# Shaping a minibinder against lysozyme

A glutamate set between a phenylalanine and a glycine is the landmark of this site on lysozyme, an enzyme that cleaves bacterial cell walls. The binder is a helical protein of 80 residues. All structures and outcomes here are computed predictions, and none comes from an assay.

Target sequence: MDPRALALIKEFEGFVPYAYKDAVGVWTIGYGTTAAAGLGIDPGPGMMVTEAEAEGYLLRGLEKFAASITPAVTRPATPAQMGAMLSLAYNIGPGAFLKSSVLRRFNEGDVAGAADAFRMWNKAGGKNLKGLTRRREAERALFLSNGG

Starting binder: MSRFEKAVRRFLETARREGFSPSEFEERFAKLLDELVDDEDFTDEELKEAIDYARRNAGGYEGELFRFLRRSGYGPYFSR

Predicted structure:
């Protein structure tokens, strides 16, 4: 994974050093890690992680997550392009990404159009949110950068 | 207490009193943030302070708040 993509995902997912229950009662820790991720961690009351441990779980989880989208990318992608698309898919969900204009335009060879399509994903709770706009611009910038 | 922290306090008091579902929390908190960030006098520091207040005072809504902040691009505002 391009290190800039990991850094971007870490920034926007946020780190919690203790286990807490999410909105539906599932124990969650770190950068949003749960037992369902299948990484051998079972968050529960009193559990703590360091940021370094949480980053390790995030990276392993992202590697498993990438299998849900990588086969649908039908043209060669640089590490930066793939990382940006992974970051978007991680945020909006693989189903939404697979149906997105980002993926479609990239697969058609329209790199500039794919980059612009990131900006379409700027709503939560029915509102255009500046936090999402900021994330989409960071992802778009990574997508358009020359890959490392 | 800033006017934005007071607005978040009132929001959380209403949520506790009425018992917001997770989706209702998300929708109403998004509306609150949208109103706060449209204020031309509102700084990033003030937004961060308001979100920090929400995090410290979420009570039983901690899960809903963290989920929203991650999904909405505001993770940087509560982590640091």
């Amino acid at each position: 994974m391009d290190p800039r993509a990991l850094a971007l995902i870490k920034e926007f997912e946020g780190f919690v050093p203790y286990a807490y229950k999410d909105a539906v009662g599932v124990w969650t820790i770190g950068y949003g890690t749960t037992a369902a991720a299948g990484l051998g961690i079972d968050p529960g009351p009193g559990m703590m992680v360091t940021e370094a441990e949480a980053e390790g779980y995030l990276l392993r989880g992202l590697e498993k997550f990438a299998a849900s989208i990588t086969p649908a990318v039908t043209r060669p992608a640089t590490p930066a392009q793939m990382g940006a698309m992974l970051s978007l898919a991680y945020n909006i969900g693989p189903g939404a990404f697979l149906k997105s204009s980002v993926l479609r335009r990239f697969n058609e060879g329209d790199v500039a159009g794919a980059a612009d399509a990131f900006r379409m994903w700027n709503k939560a709770g029915g509102k255009n949110l500046k936090g999402l706009t900021r994330r989409r611009e960071a992802e778009r910038a990574l997508f358009l950068s020359n890959g490392g | 207490m800033s006017r934005f922290e007071k607005a978040v306090r009132r929001f959380l008091e209403t949520a506790r009193r009425e018992g917001f579902s997770p989706s209702e929390f998300e929708e109403r908190f998004a509306k609150l943030l949208d109103e706060l960030v449209d204020d031309e006098d509102f700084t990033d520091e003030e937004l961060k302070e308001a979100i920090d207040y929400a995090r410290r005072n979420a009570g039983g809504y901690e899960g809903e708040l963290f989920r929203f902040l991650r999904r909405s691009g505001y993770g940087p505002y509560f982590s640091r």

The binder's fourth and fifth helices lie near that glutamate, the target's E13, while its second helix meets the target loop around K127. Each design changes the incumbent, the best binder so far, and is compared with it.

## S72F

The binder's S72, in helix 4, shares a backbone hydrogen bond with the target's L132. What happens when it becomes phenylalanine?

Result: The change is expected to enhance affinity, and this design becomes the incumbent. F72 keeps the bond and rests against the target's A124, L129 and L132, probably covering a nonpolar patch that serine leaves open. Elsewhere, the binder's D44 gains a salt bridge to the target's R134.

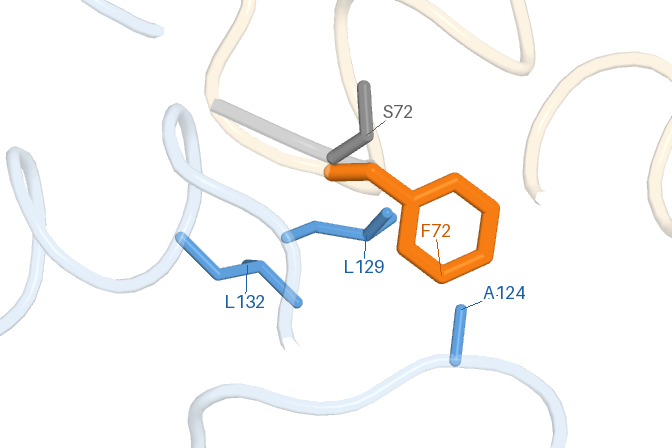
S72F beside target residues A124, L129 and L132, with the old side chain gray, the new one orange and the target's residues blue. The close-ups each come from a single predicted structure, whose polar contacts are dashed; the text follows the consensus of the predictions, so the two can differ.

## R80K

The binder's last residue, R80, only grazes the target's F15 and E51. Does lysine make a difference?

Result: The predicted effect is neutral, so the incumbent stays. K80 finds no lasting contact, suggesting that this end contributes little.

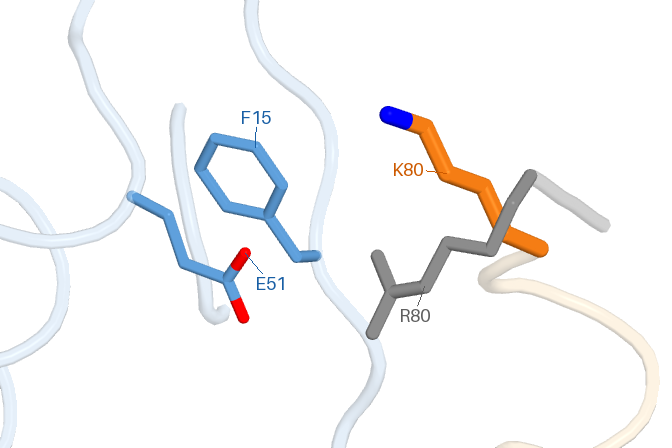
R80K with target residues F15 and E51.

## R70Y

The binder's R70, in helix 4, lies against the target's E13 and hydrogen-bonds to its Y20 and the backbone of E13, G14 and G30. How does tyrosine fare here?

Result: It is expected to reduce affinity greatly. The binder no longer has a reliable modelled placement, probably because a rigid ring cannot reproduce the hydrogen bonds fanning out from arginine's tip.

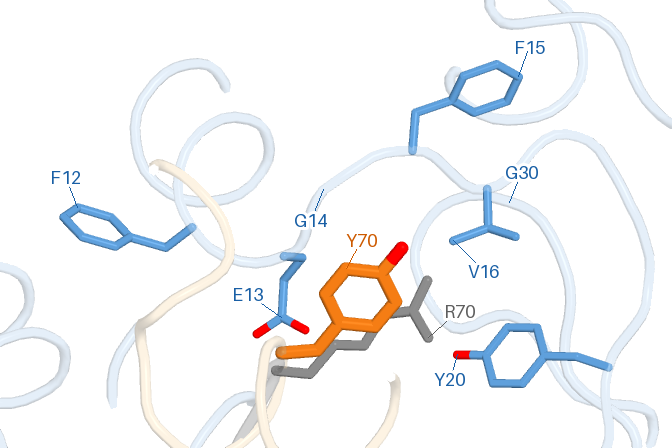
R70Y amid target residues including E13, G14, Y20 and G30.

## G73H and F78T

The binder's loop residue G73 brushes the target's F12, G131 and L132, while F78, in helix 5, covers the target's G14 and V16. What do histidine and threonine do in their places?

Result: The predicted effect is strongly negative, and no convincing bound arrangement emerges. Histidine may crowd the turn, or threonine may cover too little surface, but their effects cannot be separated.

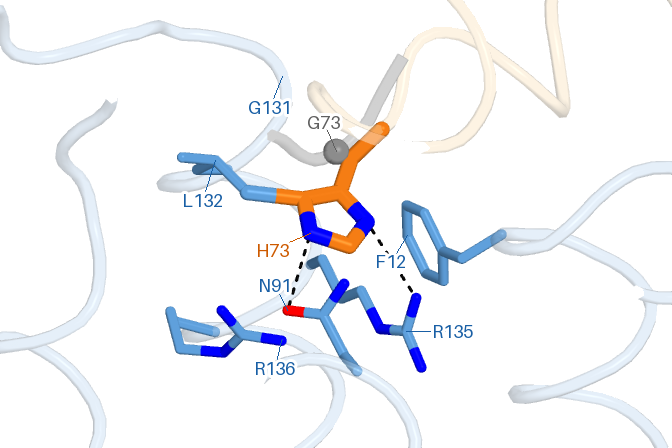
G73H amid target residues including F12, G131 and L132.

## R71S

The binder's R71, in helix 4, hydrogen-bonds through its backbone to the target's N91. What if it becomes serine?

Result: The change is expected to hurt. The backbone bond survives, although the binder's A30 loses touch with the target's L129. The local contacts do not explain the outcome.

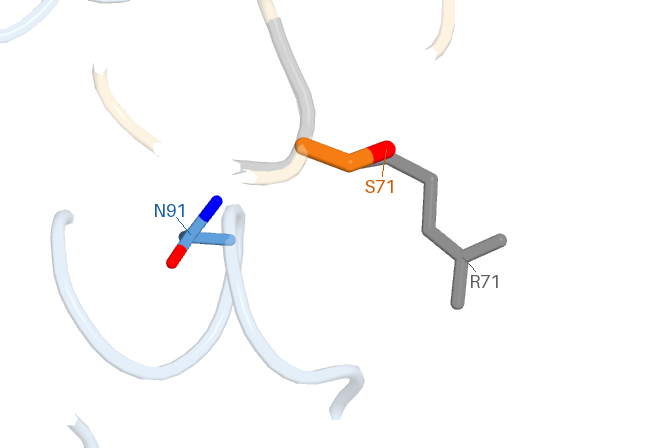
R71S with target residue N91.

## F78Y

The ring of the binder's F78 sits on the target's G14 and V16. What does tyrosine's extra hydroxyl do?

Result: It is predicted to destabilize the complex. Y78 keeps those contacts and hydrogen-bonds to the target's E13 backbone, while the binder's S79 bonds to the target's F15 backbone. The new bonds may not repay the cost of taking the hydroxyl out of water.

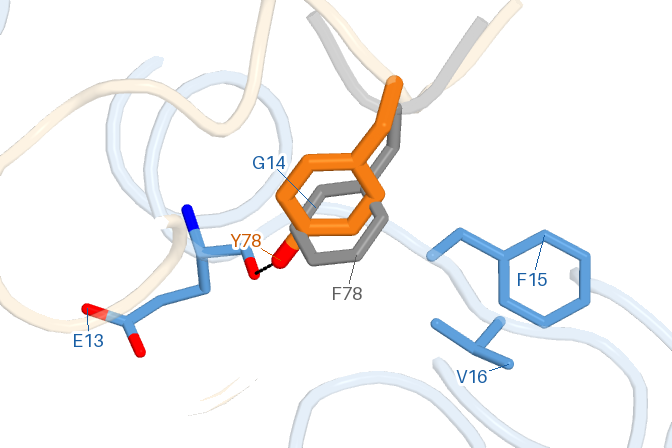
F78Y beside target residues E13, G14, F15 and V16.

## R70M and G73A

The binder's R70 bonds to the target's E13, G14, Y20 and G30, and G73 skims the target's F12, G131 and L132. What follows when they become methionine and alanine?

Result: The pair is expected to hurt badly, leaving the binding position uncertain. Methionine lacks arginine's charge and hydrogen-bond donors, a plausible cause, though alanine may also strain the turn.

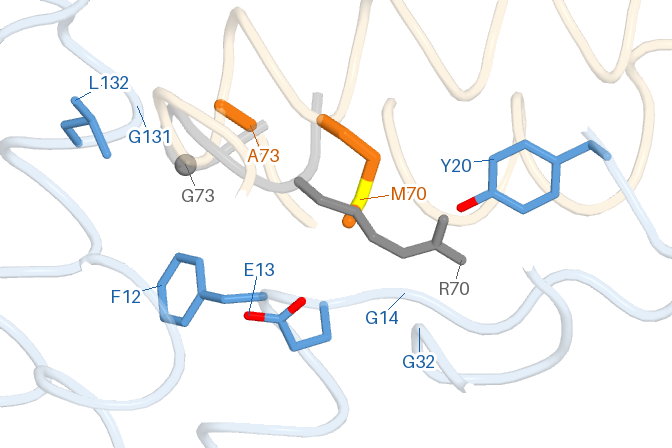
R70M and G73A with target residues including F12, E13, Y20 and L132.

## V37D

The binder's V37, in helix 2, only just reaches the target's K130. How does aspartate compare?

Result: The predicted effect is positive, and V37D joins S72F in the incumbent. D37 settles against K130, where its negative charge probably complements the lysine.

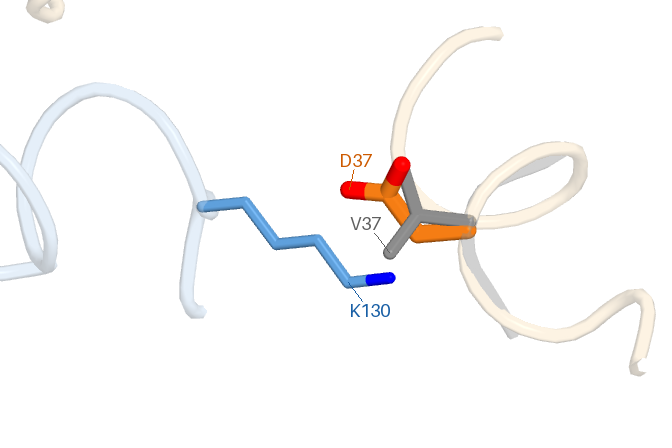
V37D with target residue K130.

## D34N and R67Q

The binder's D34, in helix 2, leans on the target's K127, and R67, in helix 4, grazes the target's A23. What if they become neutral asparagine and glutamine?

Result: Together they are predicted to stabilize the complex, and both are carried forward. N34 still meets K127 and adds a hydrogen bond to the target's N128 backbone, while Q67 lightly touches the target's D22 and A23. The new bond may contribute, but neither change is tested alone.

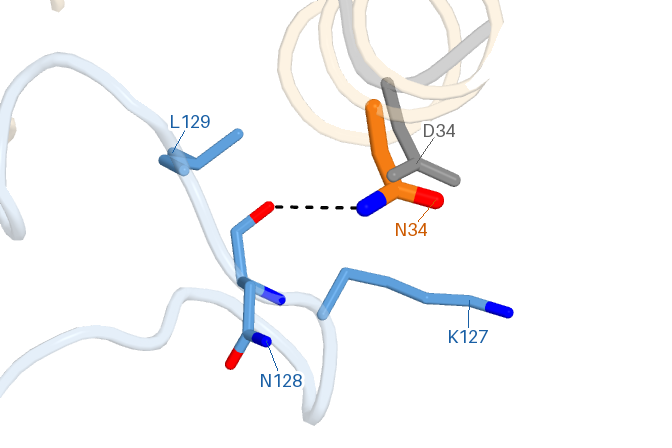
D34N beside target residues K127, N128 and L129.

## G75N and S79A

The binder's G75, in helix 5, skims the target from E11 to G14, while S79, in the tail, has no stable contact. How do asparagine and alanine fare in their places?

Result: This design is expected to reduce affinity. A79 stays unengaged, and N75 presses on the target's F12 and G14 and bonds to its E13 backbone. However, the binder's R70 loses its bonds to the target's G14 and G30, and F78 leaves G14, suggesting that the added bulk displaces useful contacts.

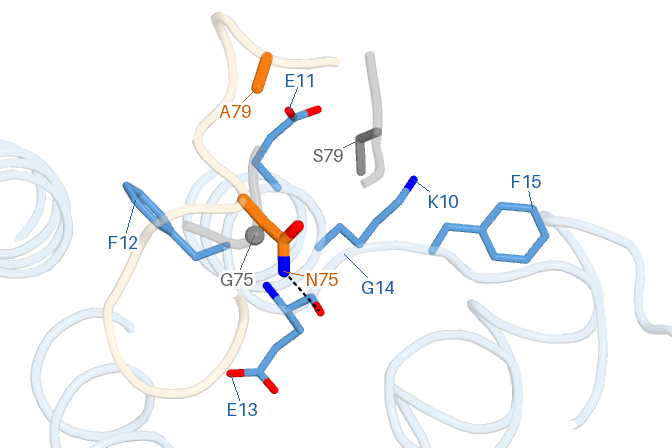
G75N and S79A along target residues K10 to F15.

## K31Y

In the incumbent, K31 of helix 2 has no regular partner on the target. What does tyrosine bring?

Result: The predicted effect is negative. Y31 does lie against the target's K127, so the contacts leave the decline unexplained.

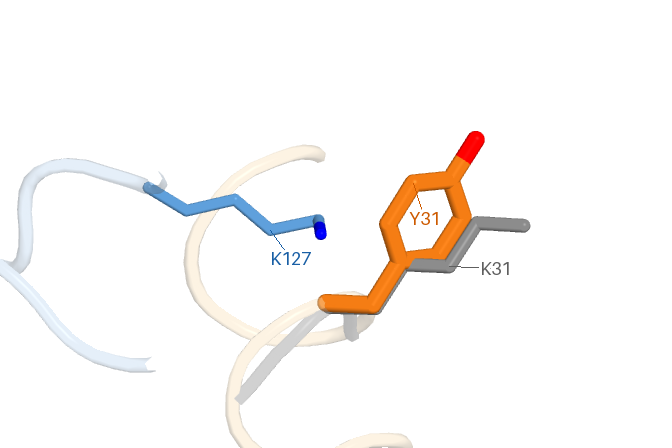
K31Y with target residue K127.

## R70N

The binder's R70 hydrogen-bonds to the target's E13, G14, Y20 and G30. What happens with asparagine, another hydrogen-bond donor?

Result: It is predicted to destabilize the complex severely. N70 still touches E13 but makes none of those bonds, probably because it is too short.

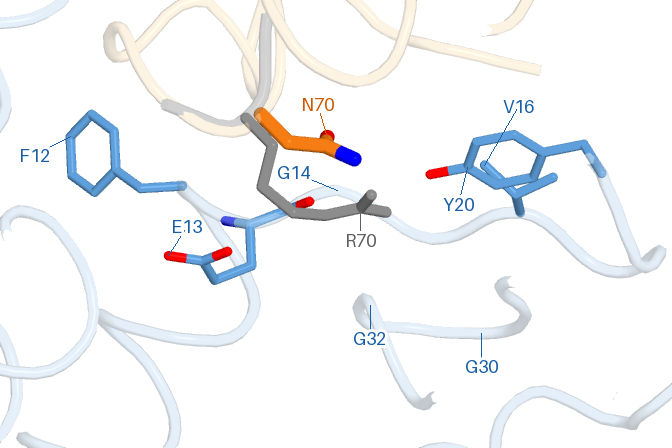
R70N amid target residues including E13, G14, Y20 and G30.

## G63K

The binder's G63, in helix 4, makes glancing contact with the target from Y20 to A23. What if lysine replaces it?

Result: The change is expected to reduce affinity sharply, and the binder cannot be placed with confidence. There may be no room for a long side chain where the helix passes this strand.

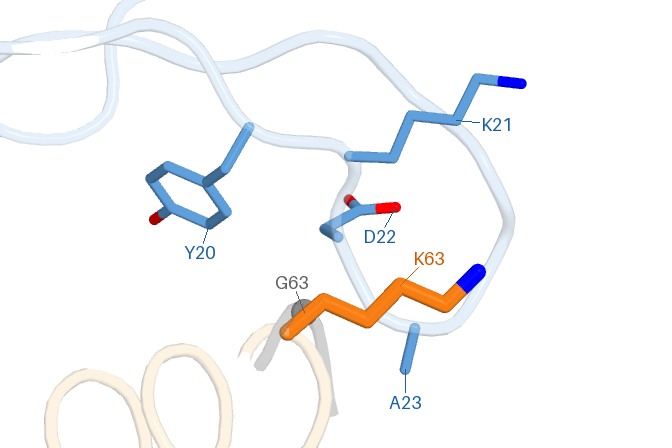
G63K beside target residues Y20, K21, D22 and A23.

## R70H and S79W

The binder's R70 ties together the target's E13, G14, Y20 and G30, whereas S79 has no firm contact. How do histidine and tryptophan perform there?

Result: The predicted effect is large and negative. H70 retains bonds to E13 and Y20 but not to G14 or G30. W79 meets the target's P17 and Y18, and the binder's F66 also reaches Y18, but its N34 and Y74 lose contacts along the target's K127 to K130 loop. Losing arginine is the likely cause, though tryptophan may share responsibility.

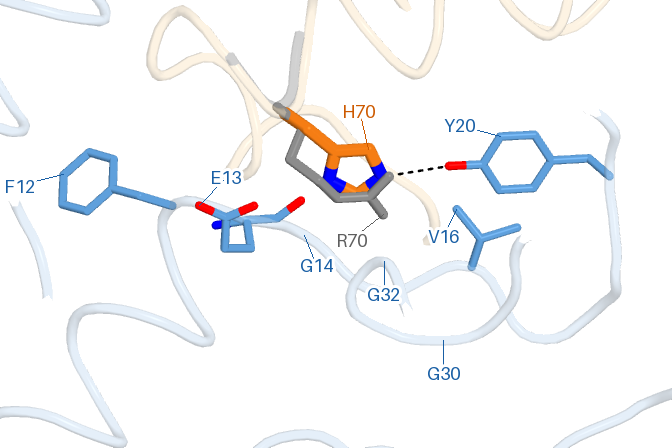
R70H amid target residues including E13, G14, Y20 and G30.

## F72D

The binder's F72 nestles against the target's A124, L129 and L132. What does aspartate do here?

Result: It is expected to hurt greatly. D72 keeps the L129 contact and the backbone bond to L132, but a charge probably suits this nonpolar patch poorly. The binder's D44 and Y77 also release the target's R134, and Y74 loses its bond to the target's K130.

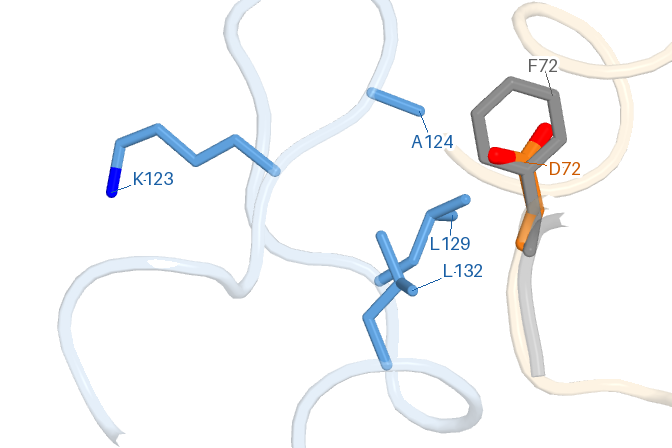
F72D with target residues K123, A124, L129 and L132.

## F72S

What if the binder's F72, still covering the target's A124, L129 and L132, returns to serine?

Result: The reversal is expected to reduce affinity. S72 keeps only the backbone bond to L132. The binder's E26 and A30 gain contacts around the target's G125 and K127, while its P22, N34 and D44 give up interactions. Leaving the nonpolar patch uncovered is the likely cost.

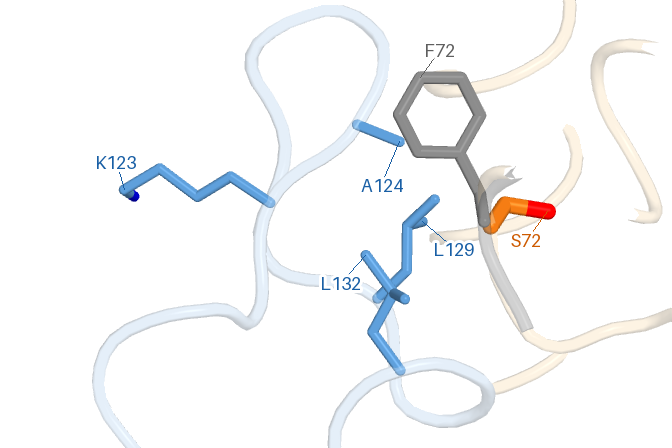
F72S with target residues K123, A124, L129 and L132.

## F78Y in a new background

The binder's F78 still rests on the target's G14 and V16. How does tyrosine fare now that V37D, D34N and R67Q are present?

Result: The predicted effect is again negative. Y78 keeps the packing, and the same bonds form to the target's E13 and F15 backbone, which suggests a local cost for the hydroxyl.

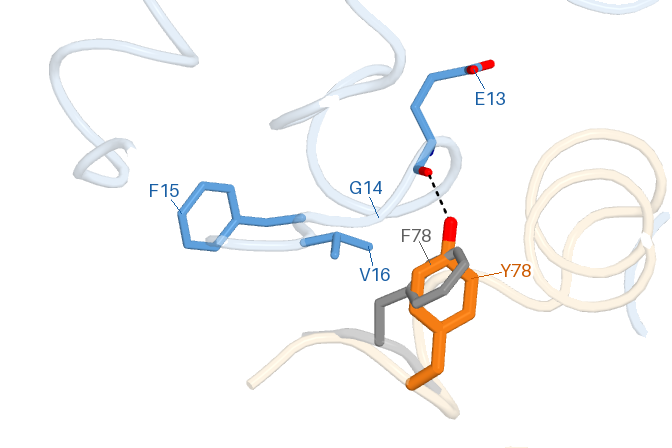
F78Y beside target residues E13, G14, F15 and V16.

## F78M

What if methionine replaces the binder's F78 over the target's G14 and V16?

Result: The change is expected to help, and this design becomes the incumbent. M78 contacts G14 but no longer V16. The contacts alone do not explain the gain, though a flexible nonpolar chain may fit more easily than a ring.

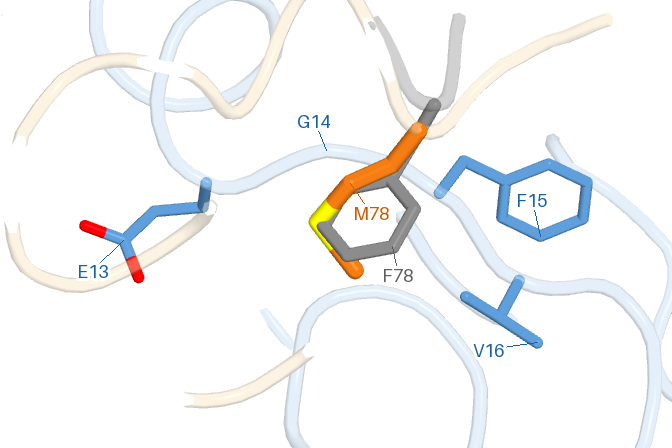
F78M beside target residues E13, G14, F15 and V16.

## The final design

The best design carries D34N, V37D, R67Q, S72F and F78M. Together they are expected to enhance affinity greatly over the start, and the interface is modelled with confidence.

Final binder: MSRFEKAVRRFLETARREGFSPSEFEERFAKLLNELDDDEDFTDEELKEAIDYARRNAGGYEGELFQFLRRFGYGPYMSR

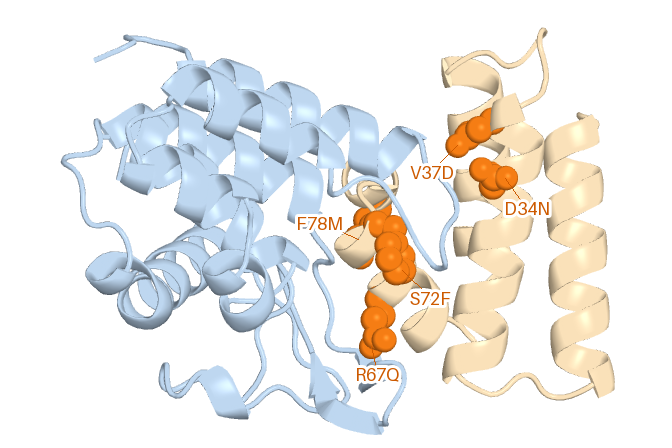
The whole final complex, with the target pale blue, the binder pale orange and the side chains that differ from the start as orange spheres.

## What this target wants from a binder

The predictions favor arginine at binder position 70, reaching the target's Y20 and the backbone of E13, G14 and G30. Every design that replaces it fares far worse. They also favor a large nonpolar side chain at 72, where phenylalanine covers the target's A124, L129 and L132 and outperforms serine and aspartate.

Around these anchors, the predictions prefer methionine to phenylalanine at 78, and phenylalanine to tyrosine. They favor aspartate at 37, facing the target's K130, and the pairing of asparagine at 34 with glutamine at 67. The binder's F66, Y74 and P76 also line the interface, but no design tests them.

The predictions discourage serine at 71, tyrosine at 31 and enlarging the glycines at 63, 73 and 75, although only G63 is changed alone. An added hydrogen bond is no guarantee of better predicted binding, especially if it disturbs the network around R70.